The target is a bacterial exonuclease domain-containing protein.

Target sequence: METPICNFTALDFETASGYRNSICQIGLVTVRNSCIKEKKTWLCRPPENFYWNNFTEIHGISAEMTKNEPSFAKIWPEMEKYISGCNVVAHNGFAFDFICLEQTLACYSLAMPKYTGYDTYRIYGMGLADCCLEYNIELNHHNALSDAMACARLFMMHQNTAV

Starting minibinder sequence: QTALKSIKVSEDGDERIVDFLLRLADGSEARRIVRLRQRGRKAVMFDALEALQAFAKELGADIDDLTDPESQELLSRFIREFYAEDR

Co-folded model of the target and the binder:
């Protein structure tokens, strides 16, 4: 018998390039007692403020937009409290977002926190856009906050069916 | 001077087979075929790009230097298919 997870953090990262340590946008949503409570987003200056135009074409974030934004190392102290010791969910996070986090922290010589990870791709077996279409969830795809919101809703929905 | 000439993607069971063709500054061509576990399209894309960077480095090149229009179009199509259309 599975106990529903009512308290968790949903994450999404957008990247500037083909390197997993190039996080340029963060979406973070807290769910407490099965209710969305906080919605946070940051633009982040990636290493060297370096972008592949291919990624800018997809998510609309560019070097010009992030040249004066904080590095991930500057954001991390505020962000860490939502992750350390928490249930953390990301869509395809085991293969992407959690690896991006690990590599980005290593880039700045910061320690990876302990958390309990969950992955909505493992649960639903399809990409985020397909999930949102299937379950009629609004999505502004490749916007980190919108993607994190969709992930949170998918995980909440799964917890309801698991009861 | 190094240019990406093709990216060919196919499936074999639980794996994606990615076939890279580079043309080097001296005019020679080099091919690398990688097998990547199916872990979602975005993850496959990042694994493939990491493999391409490693391949380019072995040949004395850098993936960041693939700035010619043809290489960029191939990369953009690949990235769009696997990142933008995560279905």
């Amino acid at each position: 018998m599975e106990t529903p997870i009512c308290n968790f953090t949903a994450l999404d990262f957008e990247t500037a390039s083909g390197y997993r340590n190039s996080i340029c946008q963060i979406g973070l949503v807290t769910v407490r007692n099965s209710c969305i409570k906080e919605k946070k987003t940051w633009l982040c200056r990636p290493p060297e403020n370096f972008y592949w135009n291919n990624f800018t074409e997809i998510h609309g974030i560019s070097a010009e937009m992030t040249k004066n934004e904080p590095s991930f190392a500057k954001i991390w102290p505020e962000m860490e409290k939502y992750i350390s010791g928490c249930n953390v969910v990301a869509h395809n996070g085991f293969a992407f977002d959690f690896i991006c986090l690990e590599q980005t922290l290593a880039c700045y010589s910061l320690a990876m926190p302990k958390y309990t990870g969950y992955d909505t791709y493992r649960i639903y077996g399809m990409g985020l856009a397909d999930c949102c279409l299937e379950y009629n969830i609004e999505l502004n795809h490749h916007n980190a906050l919108s993607d994190a919101m969709a992930c949170a809703r998918l995980f909440m929905m799964h917890q309801n069916t698991a009861v | 001077q190094t240019a990406l000439k093709s990216i060919k993607v196919s499936e074999d069971g639980d794996e994606r087979i990615v076939d890279f063709l580079l043309r080097l500054a001296d005019g020679s061509e080099a091919r690398r075929i990688v097998r990547l576990r199916q872990r979602g399209r975005k993850a496959v894309m990042f694994d493939a790009l990491e493999a391409l960077q490693a391949f380019a480095k072995e040949l004395g090149a850098d993936i960041d230097d693939l700035t010619d229009p043809e290489s960029q179009e191939l990369l953009s199509r690949f990235i769009r298919e696997f990142y933008a259309e995560d279905r």

Nothing here is measured; every structure and every outcome is a computed prediction.

Problem: What is the predicted effect on binding of editing the starting binder, our first reference, with p.Ile79Phe + p.Tyr83Thr + p.Arg87Ser?

Solution: Negative. Binder Tyr83 hydrogen-bonds to target Glu14 and lies against Phe55, Ile58 and His142, whereas threonine reaches only Ile58. That loss is the likeliest cause, since binder position 79 keeps its partners and Arg87 had little contact to lose.

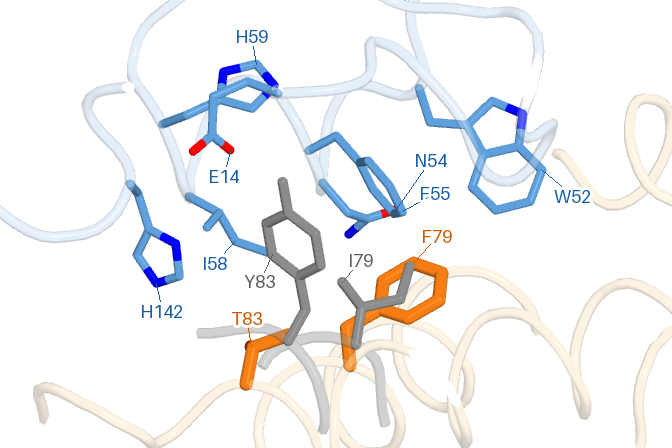
Edits p.Ile79Phe + p.Tyr83Thr, with old side chains gray, new ones orange, and target residues including Glu14, Phe55 and Ile58 blue. In every panel, a dashed line is a polar contact in that particular model; the text counts only contacts that most of the models share.

Problem: Is p.Leu49Ser + p.Ile63Leu + p.Gln72Glu predicted to give a stronger or weaker binder than the reference?

Solution: Weaker. Binder Leu49 rests on target Trp52, but the small, polar serine meets Gly18 instead. The other edits preserve their contacts, so lost hydrophobic cover for the tryptophan probably matters.

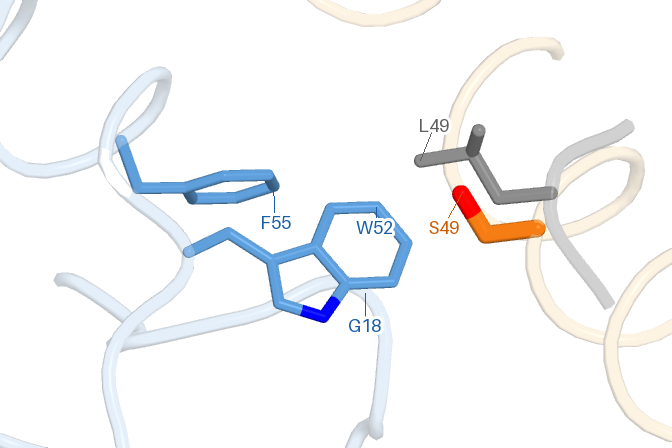
Edit p.Leu49Ser beside target Gly18, Trp52 and Phe55.

Problem: Does p.Arg39Asn + p.Gln53Arg reduce the binder's predicted affinity?

Solution: No, it raises it greatly, and this variant becomes the reference. Binder Asn39 removes a positive charge near target Arg20 while keeping contact with Asn92 and Ala95. Binder Arg53 lies along target Tyr19 and hydrogen-bonds to the Gly18 backbone. Either edit may help offset the lost salt bridge between binder Glu50 and target Arg20.

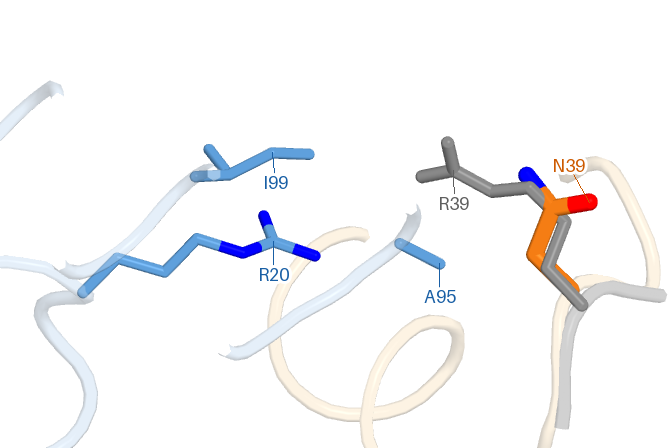
Edit p.Arg39Asn near target Arg20, Ala95 and Ile99.

Problem: Consider p.Arg53Thr + p.Asp64Glu. Does it raise, lower or preserve modelled binding?

Solution: It lowers it. Binder Thr53 loses the bond to target Gly18 and only grazes Tyr19. Binder Glu64 still hydrogen-bonds to target Tyr19, but gives up packing there and the bond to Trp52. Both positions seem sensitive to side-chain length.

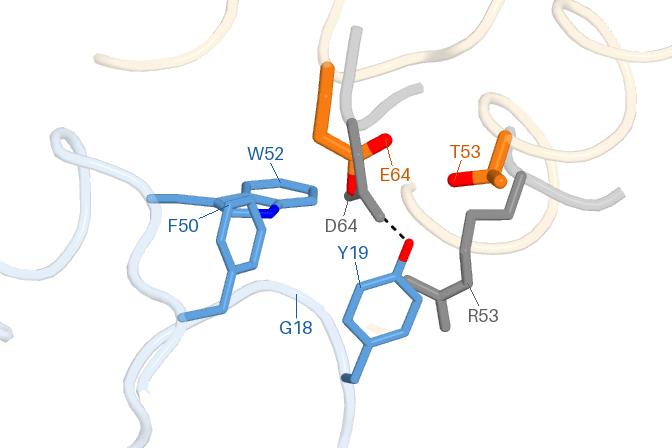
Edits p.Arg53Thr + p.Asp64Glu with target Gly18, Tyr19, Phe50 and Trp52.

Problem: The edits p.Arg53Gln + p.Ala84Leu would impair predicted recognition of the target. True?

Solution: True. Restoring binder Gln53 gives up the hold on target Gly18 and Tyr19, although the binder's Glu50 salt bridge returns. Binder Leu84 touches target His142 but loses the backbone hydrogen bond there and the contact with Ile58. Either edit could be responsible.

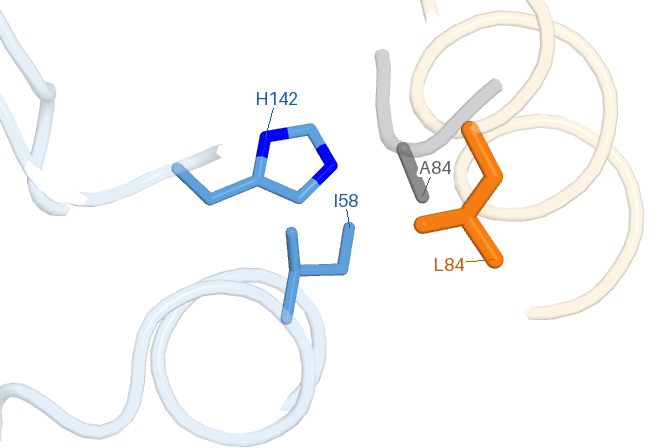
Edit p.Ala84Leu beside target Ile58 and His142.

Problem: In what direction, if any, would p.Phe46Ala + p.Arg53Glu move computed binding?

Solution: Downward. The binder's Phe46 ring, in the first helix, nestles among target Thr15, Gly18, Tyr19, Arg20, Phe55 and Phe96. Alanine reaches only Arg20 and Phe96, probably leaving a gap. Binder Glu53 also forfeits the bond to target Gly18.

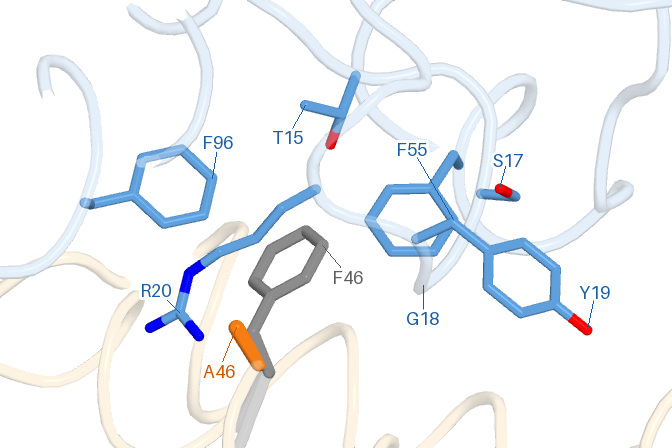
Edit p.Phe46Ala among target Tyr19, Arg20, Phe55 and Phe96.

Problem: What, briefly, is the predicted effect of p.Phe46Asp + p.Ala84Leu + p.Arg87Asn on binding?

Solution: Strongly negative. The binder cannot be placed reliably, so there are no new contacts to read. Burying a charge where a phenyl ring sat is a plausible cost.

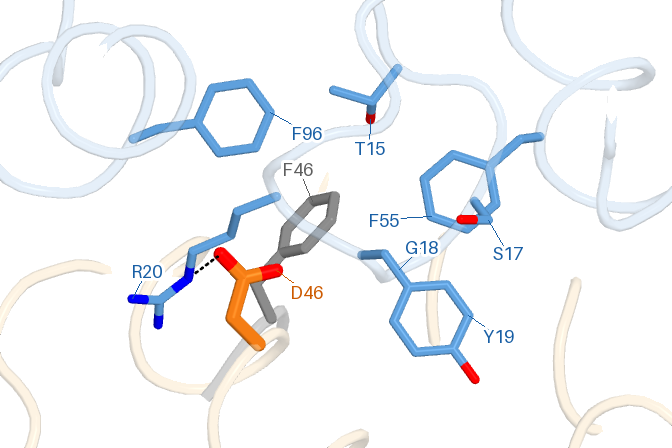
Edit p.Phe46Asp with target Arg20, Phe55 and Phe96.

Problem: Is the p.Lys42Gln + p.Ile63Leu + p.Leu75Pro variant expected to bind more strongly or more weakly than the reference?

Solution: Much more weakly. The binder shifts, its residue 63 leaves target Trp52, and its Asp64 stops packing against target Tyr19 and Phe50. Binder Gln42 still meets target Phe96. Binder Pro75 touches target Trp52, but proline lacks a backbone hydrogen-bond donor and may distort the second helix.

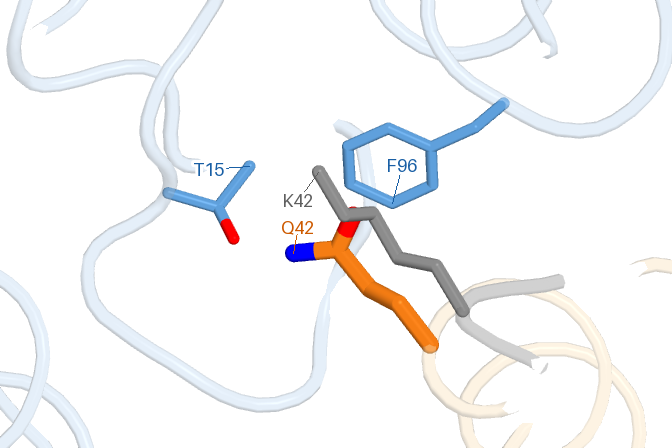
Edit p.Lys42Gln near target Thr15 and Phe96.

Problem: Does p.Ile33Thr + p.Asn39Gln + p.Leu49Phe reduce predicted affinity?

Solution: No, it stays about level, and the reference is kept. Binder position 33 has no lasting target contact, and Gln39 meets target Asn92 and Ala95 as asparagine does. Binder Phe49 still covers target Trp52 and adds Gly18, suggesting room for a larger hydrophobic group.

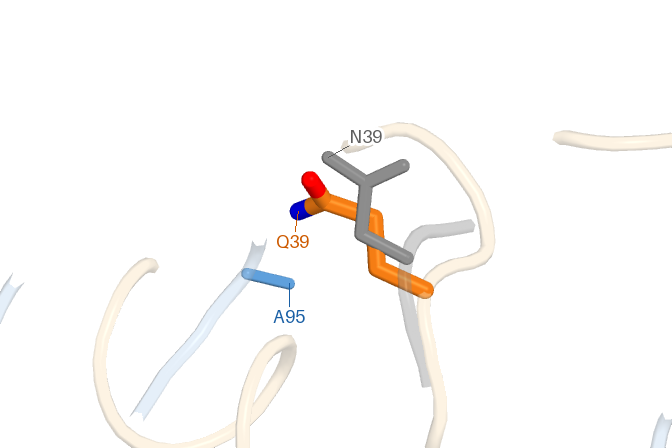
Edit p.Asn39Gln beside target Ala95.

Problem: Consider p.Phe46Trp + p.Tyr83Arg. Does it raise, lower or preserve computed binding?

Solution: It lowers it sharply. Binder Arg83 forms a salt bridge with target Glu14 but abandons Phe55, His142 and the Thr15 backbone, while binder Asn39 loses its contacts. Binder Trp46 keeps the old ring's neighbours, though its bulk may crowd them. New salt bridges from binder Glu50 and Arg87 evidently do not compensate.

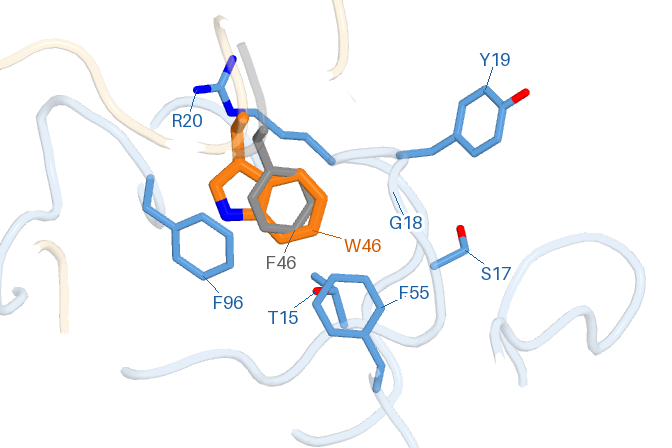
Edit p.Phe46Trp among target Ser17, Tyr19, Phe55 and Phe96.

Problem: Modelled recognition would suffer from p.Gln72Asp + p.Arg80Gln + p.Ala84Met. True?

Solution: True. Binder Met84 stays against target Ile58 but loses the backbone hydrogen bond to His142. Binder positions 72 and 80 interact much as before, so the contacts explain this round only partly.

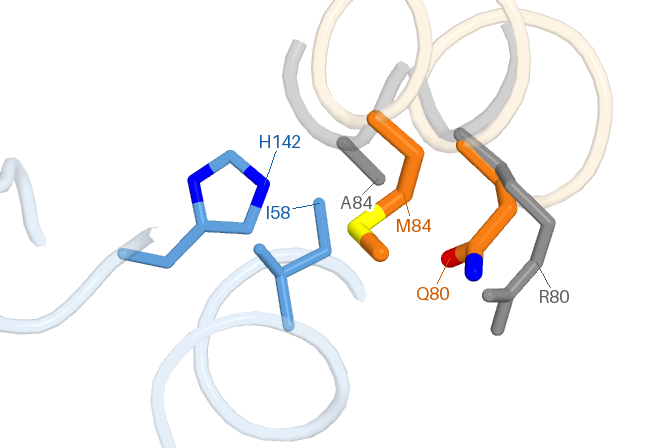
Edits p.Arg80Gln + p.Ala84Met near target Ile58 and His142.

Problem: Which way, if any, would p.Leu49Gln + p.Arg53Lys + p.Leu75Tyr move predicted binding?

Solution: Far downward. No dependable complex emerges, leaving the cause uncertain. Binder Gln49 may be too polar for target Trp52, and Lys53 keeps arginine's charge without its flat, hydrogen-bonding guanidinium group.

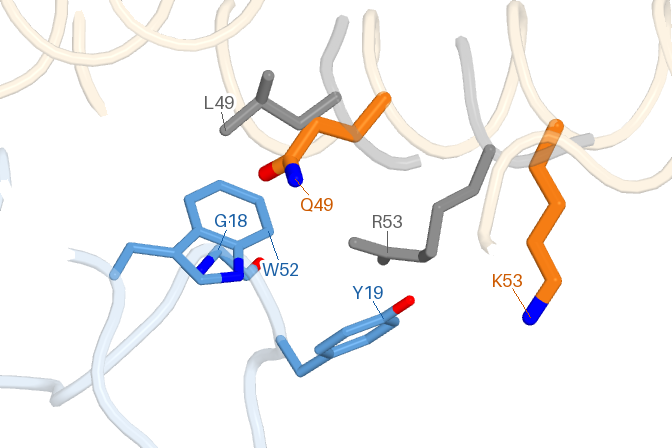
Edits p.Leu49Gln + p.Arg53Lys with target Gly18, Tyr19 and Trp52.

Problem: In short, what is the expected effect of p.Phe46Trp + p.Tyr83Lys on binding?

Solution: Very negative. The binder's placement is too uncertain to interpret. As in the earlier round with binder Trp46, a positive residue also replaces Tyr83, so the two costs cannot be separated.

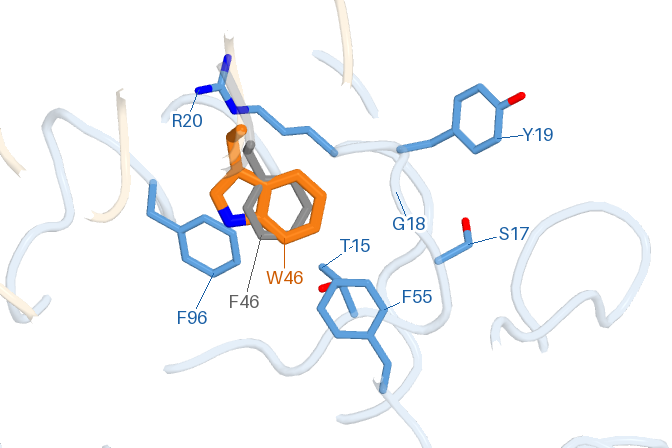
Edit p.Phe46Trp with target Thr15, Arg20, Phe55 and Phe96.

Problem: Is p.Arg80Val + p.Arg87Tyr modelled as a stronger or weaker binder than the reference?

Solution: Weaker. Binder Val80 gains packing against target Ile58, while the binder's terminal residue loses only glancing contacts with target Tyr121, Met126 and Gly127. These changes offer no clear explanation.

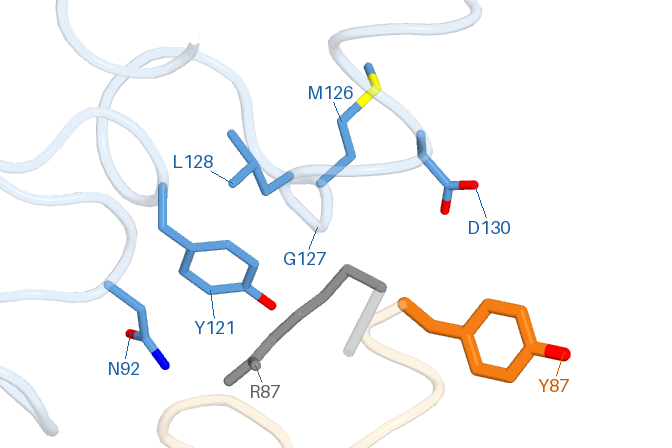
Edit p.Arg87Tyr near target Tyr121, Met126, Gly127 and Asp130.

Problem: Does p.Phe46Ser + p.Leu49Ile + p.Asp64Glu reduce computed affinity?

Solution: Yes, severely. Binder Ser46 retains only target Arg20, and binder Glu64 and Arg53 lose their hydrogen bonds to target Trp52 and Gly18, respectively. Binder Ile49 spreads onto target Gly18 and Tyr19, but apparently cannot make up for these losses.

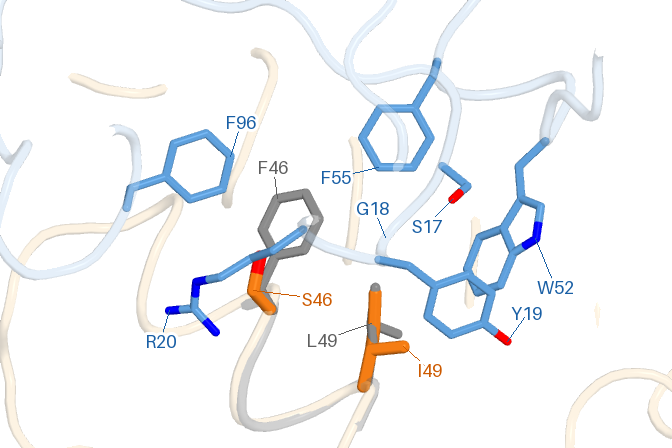
Edits p.Phe46Ser + p.Leu49Ile among target Tyr19, Arg20, Trp52 and Phe55.

Problem: Consider p.Gly40Leu + p.Ile79Val + p.Glu85Asn. Does it raise, lower or preserve predicted binding?

Solution: It raises it, making this variant the reference. In a binder loop where glycine offered little, Leu40 settles against target Asn92, Tyr121 and Gly127. This added packing is the likeliest gain, since binder Val79 keeps the same partners and position 85 makes no stable contact. Elsewhere, binder Glu50 regains target Arg20 and binder Arg87 bonds backbone to backbone with target Ala129, while packing against target Ala95 fades.

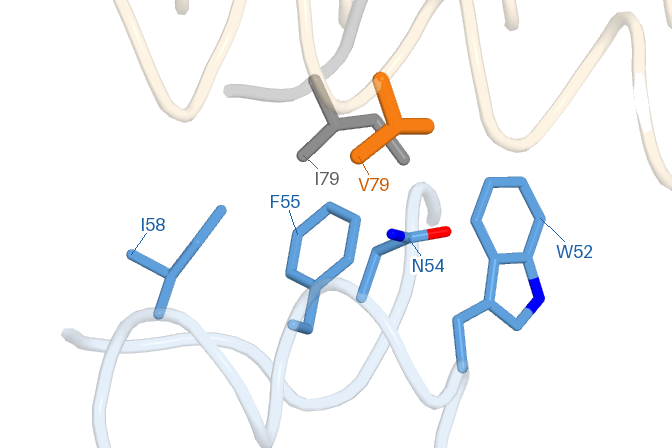
Edit p.Ile79Val beside target Trp52, Asn54, Phe55 and Ile58.

Problem: Predicted recognition would be impaired by p.Asn39Asp + p.Leu49Gly. True?

Solution: True, and greatly so. No trustworthy arrangement is found, so explanations are tentative. Binder Gly49 has no side chain for target Trp52 and may loosen the helix, while Asp39 adds a charge where an amide bonded to target Asn92.

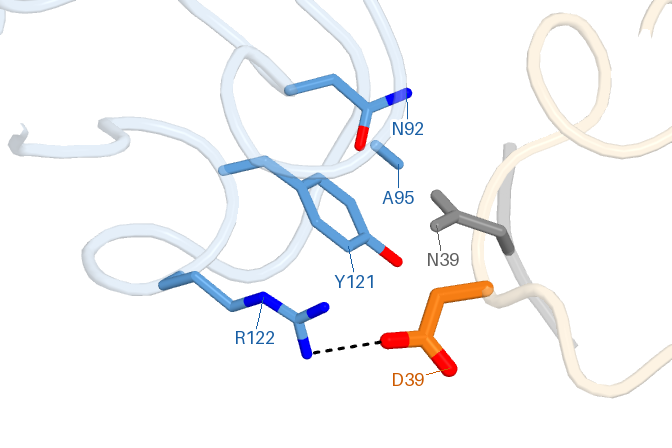
Edit p.Asn39Asp near target Asn92, Ala95, Tyr121 and Arg122.

Problem: In what direction, if any, would p.Ala43Val + p.Phe46Tyr + p.Ala84Ile move modelled binding?

Solution: Steeply downward. The contacts do not show why: binder Tyr46 adds a hydrogen bond to target Thr15, binder Val43 meets target Ala95, and binder Ile84 keeps target Ile58. Every edit adds bulk, so crowding is possible, and valine and isoleucine suit helices less well than alanine.

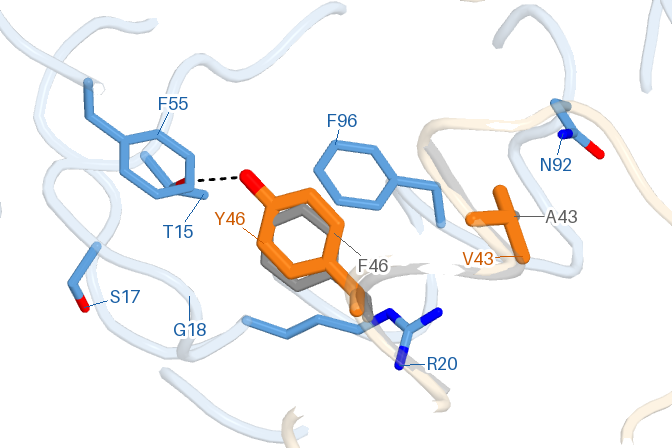
Edits p.Ala43Val + p.Phe46Tyr among target Thr15, Arg20, Asn92 and Phe96.

The best design overall carries p.Arg39Asn + p.Gly40Leu + p.Gln53Arg + p.Ile79Val + p.Glu85Asn. It is predicted to bind far better than the start, with a confidently modelled interface.

Final sequence: QTALKSIKVSEDGDERIVDFLLRLADGSEARRIVRLRQNLRKAVMFDALEALRAFAKELGADIDDLTDPESQELLSRFVREFYANDR

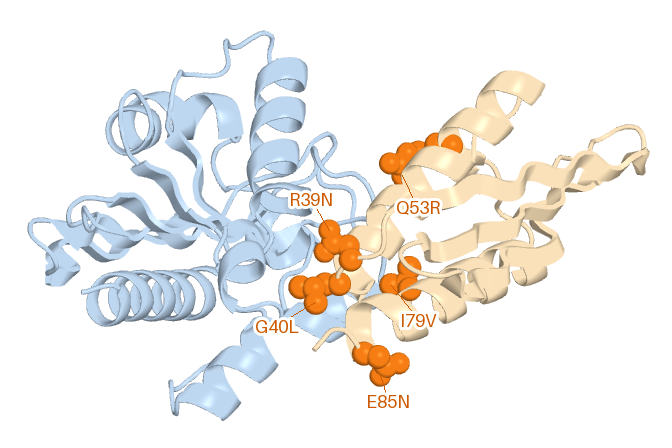
The final complex, with the target pale blue, the binder pale orange, and side chains that differ from the start as orange spheres.

The predictions favor a binder built around Phe46, seated by target Tyr19, Arg20, Phe55 and Phe96, and Tyr83, which combines ring packing with a hydrogen bond to target Glu14. Hydrophobic side chains at binder positions 49 and 79 cover target Trp52, leucine at 40 reaches target Tyr121, and a small alanine suits 84.

Around this core, they favor a neutral amide at binder position 39, arginine at 53 for target Gly18 and Tyr19, and aspartate at 64 for that same tyrosine. Binder Asp47 and Glu50 complement target Arg20. They disfavor replacing either aromatic anchor, polar residues or glycine at binder position 49, extra bulk at 84, and proline in the second helix. Because every round combines edits, each preference remains an inference.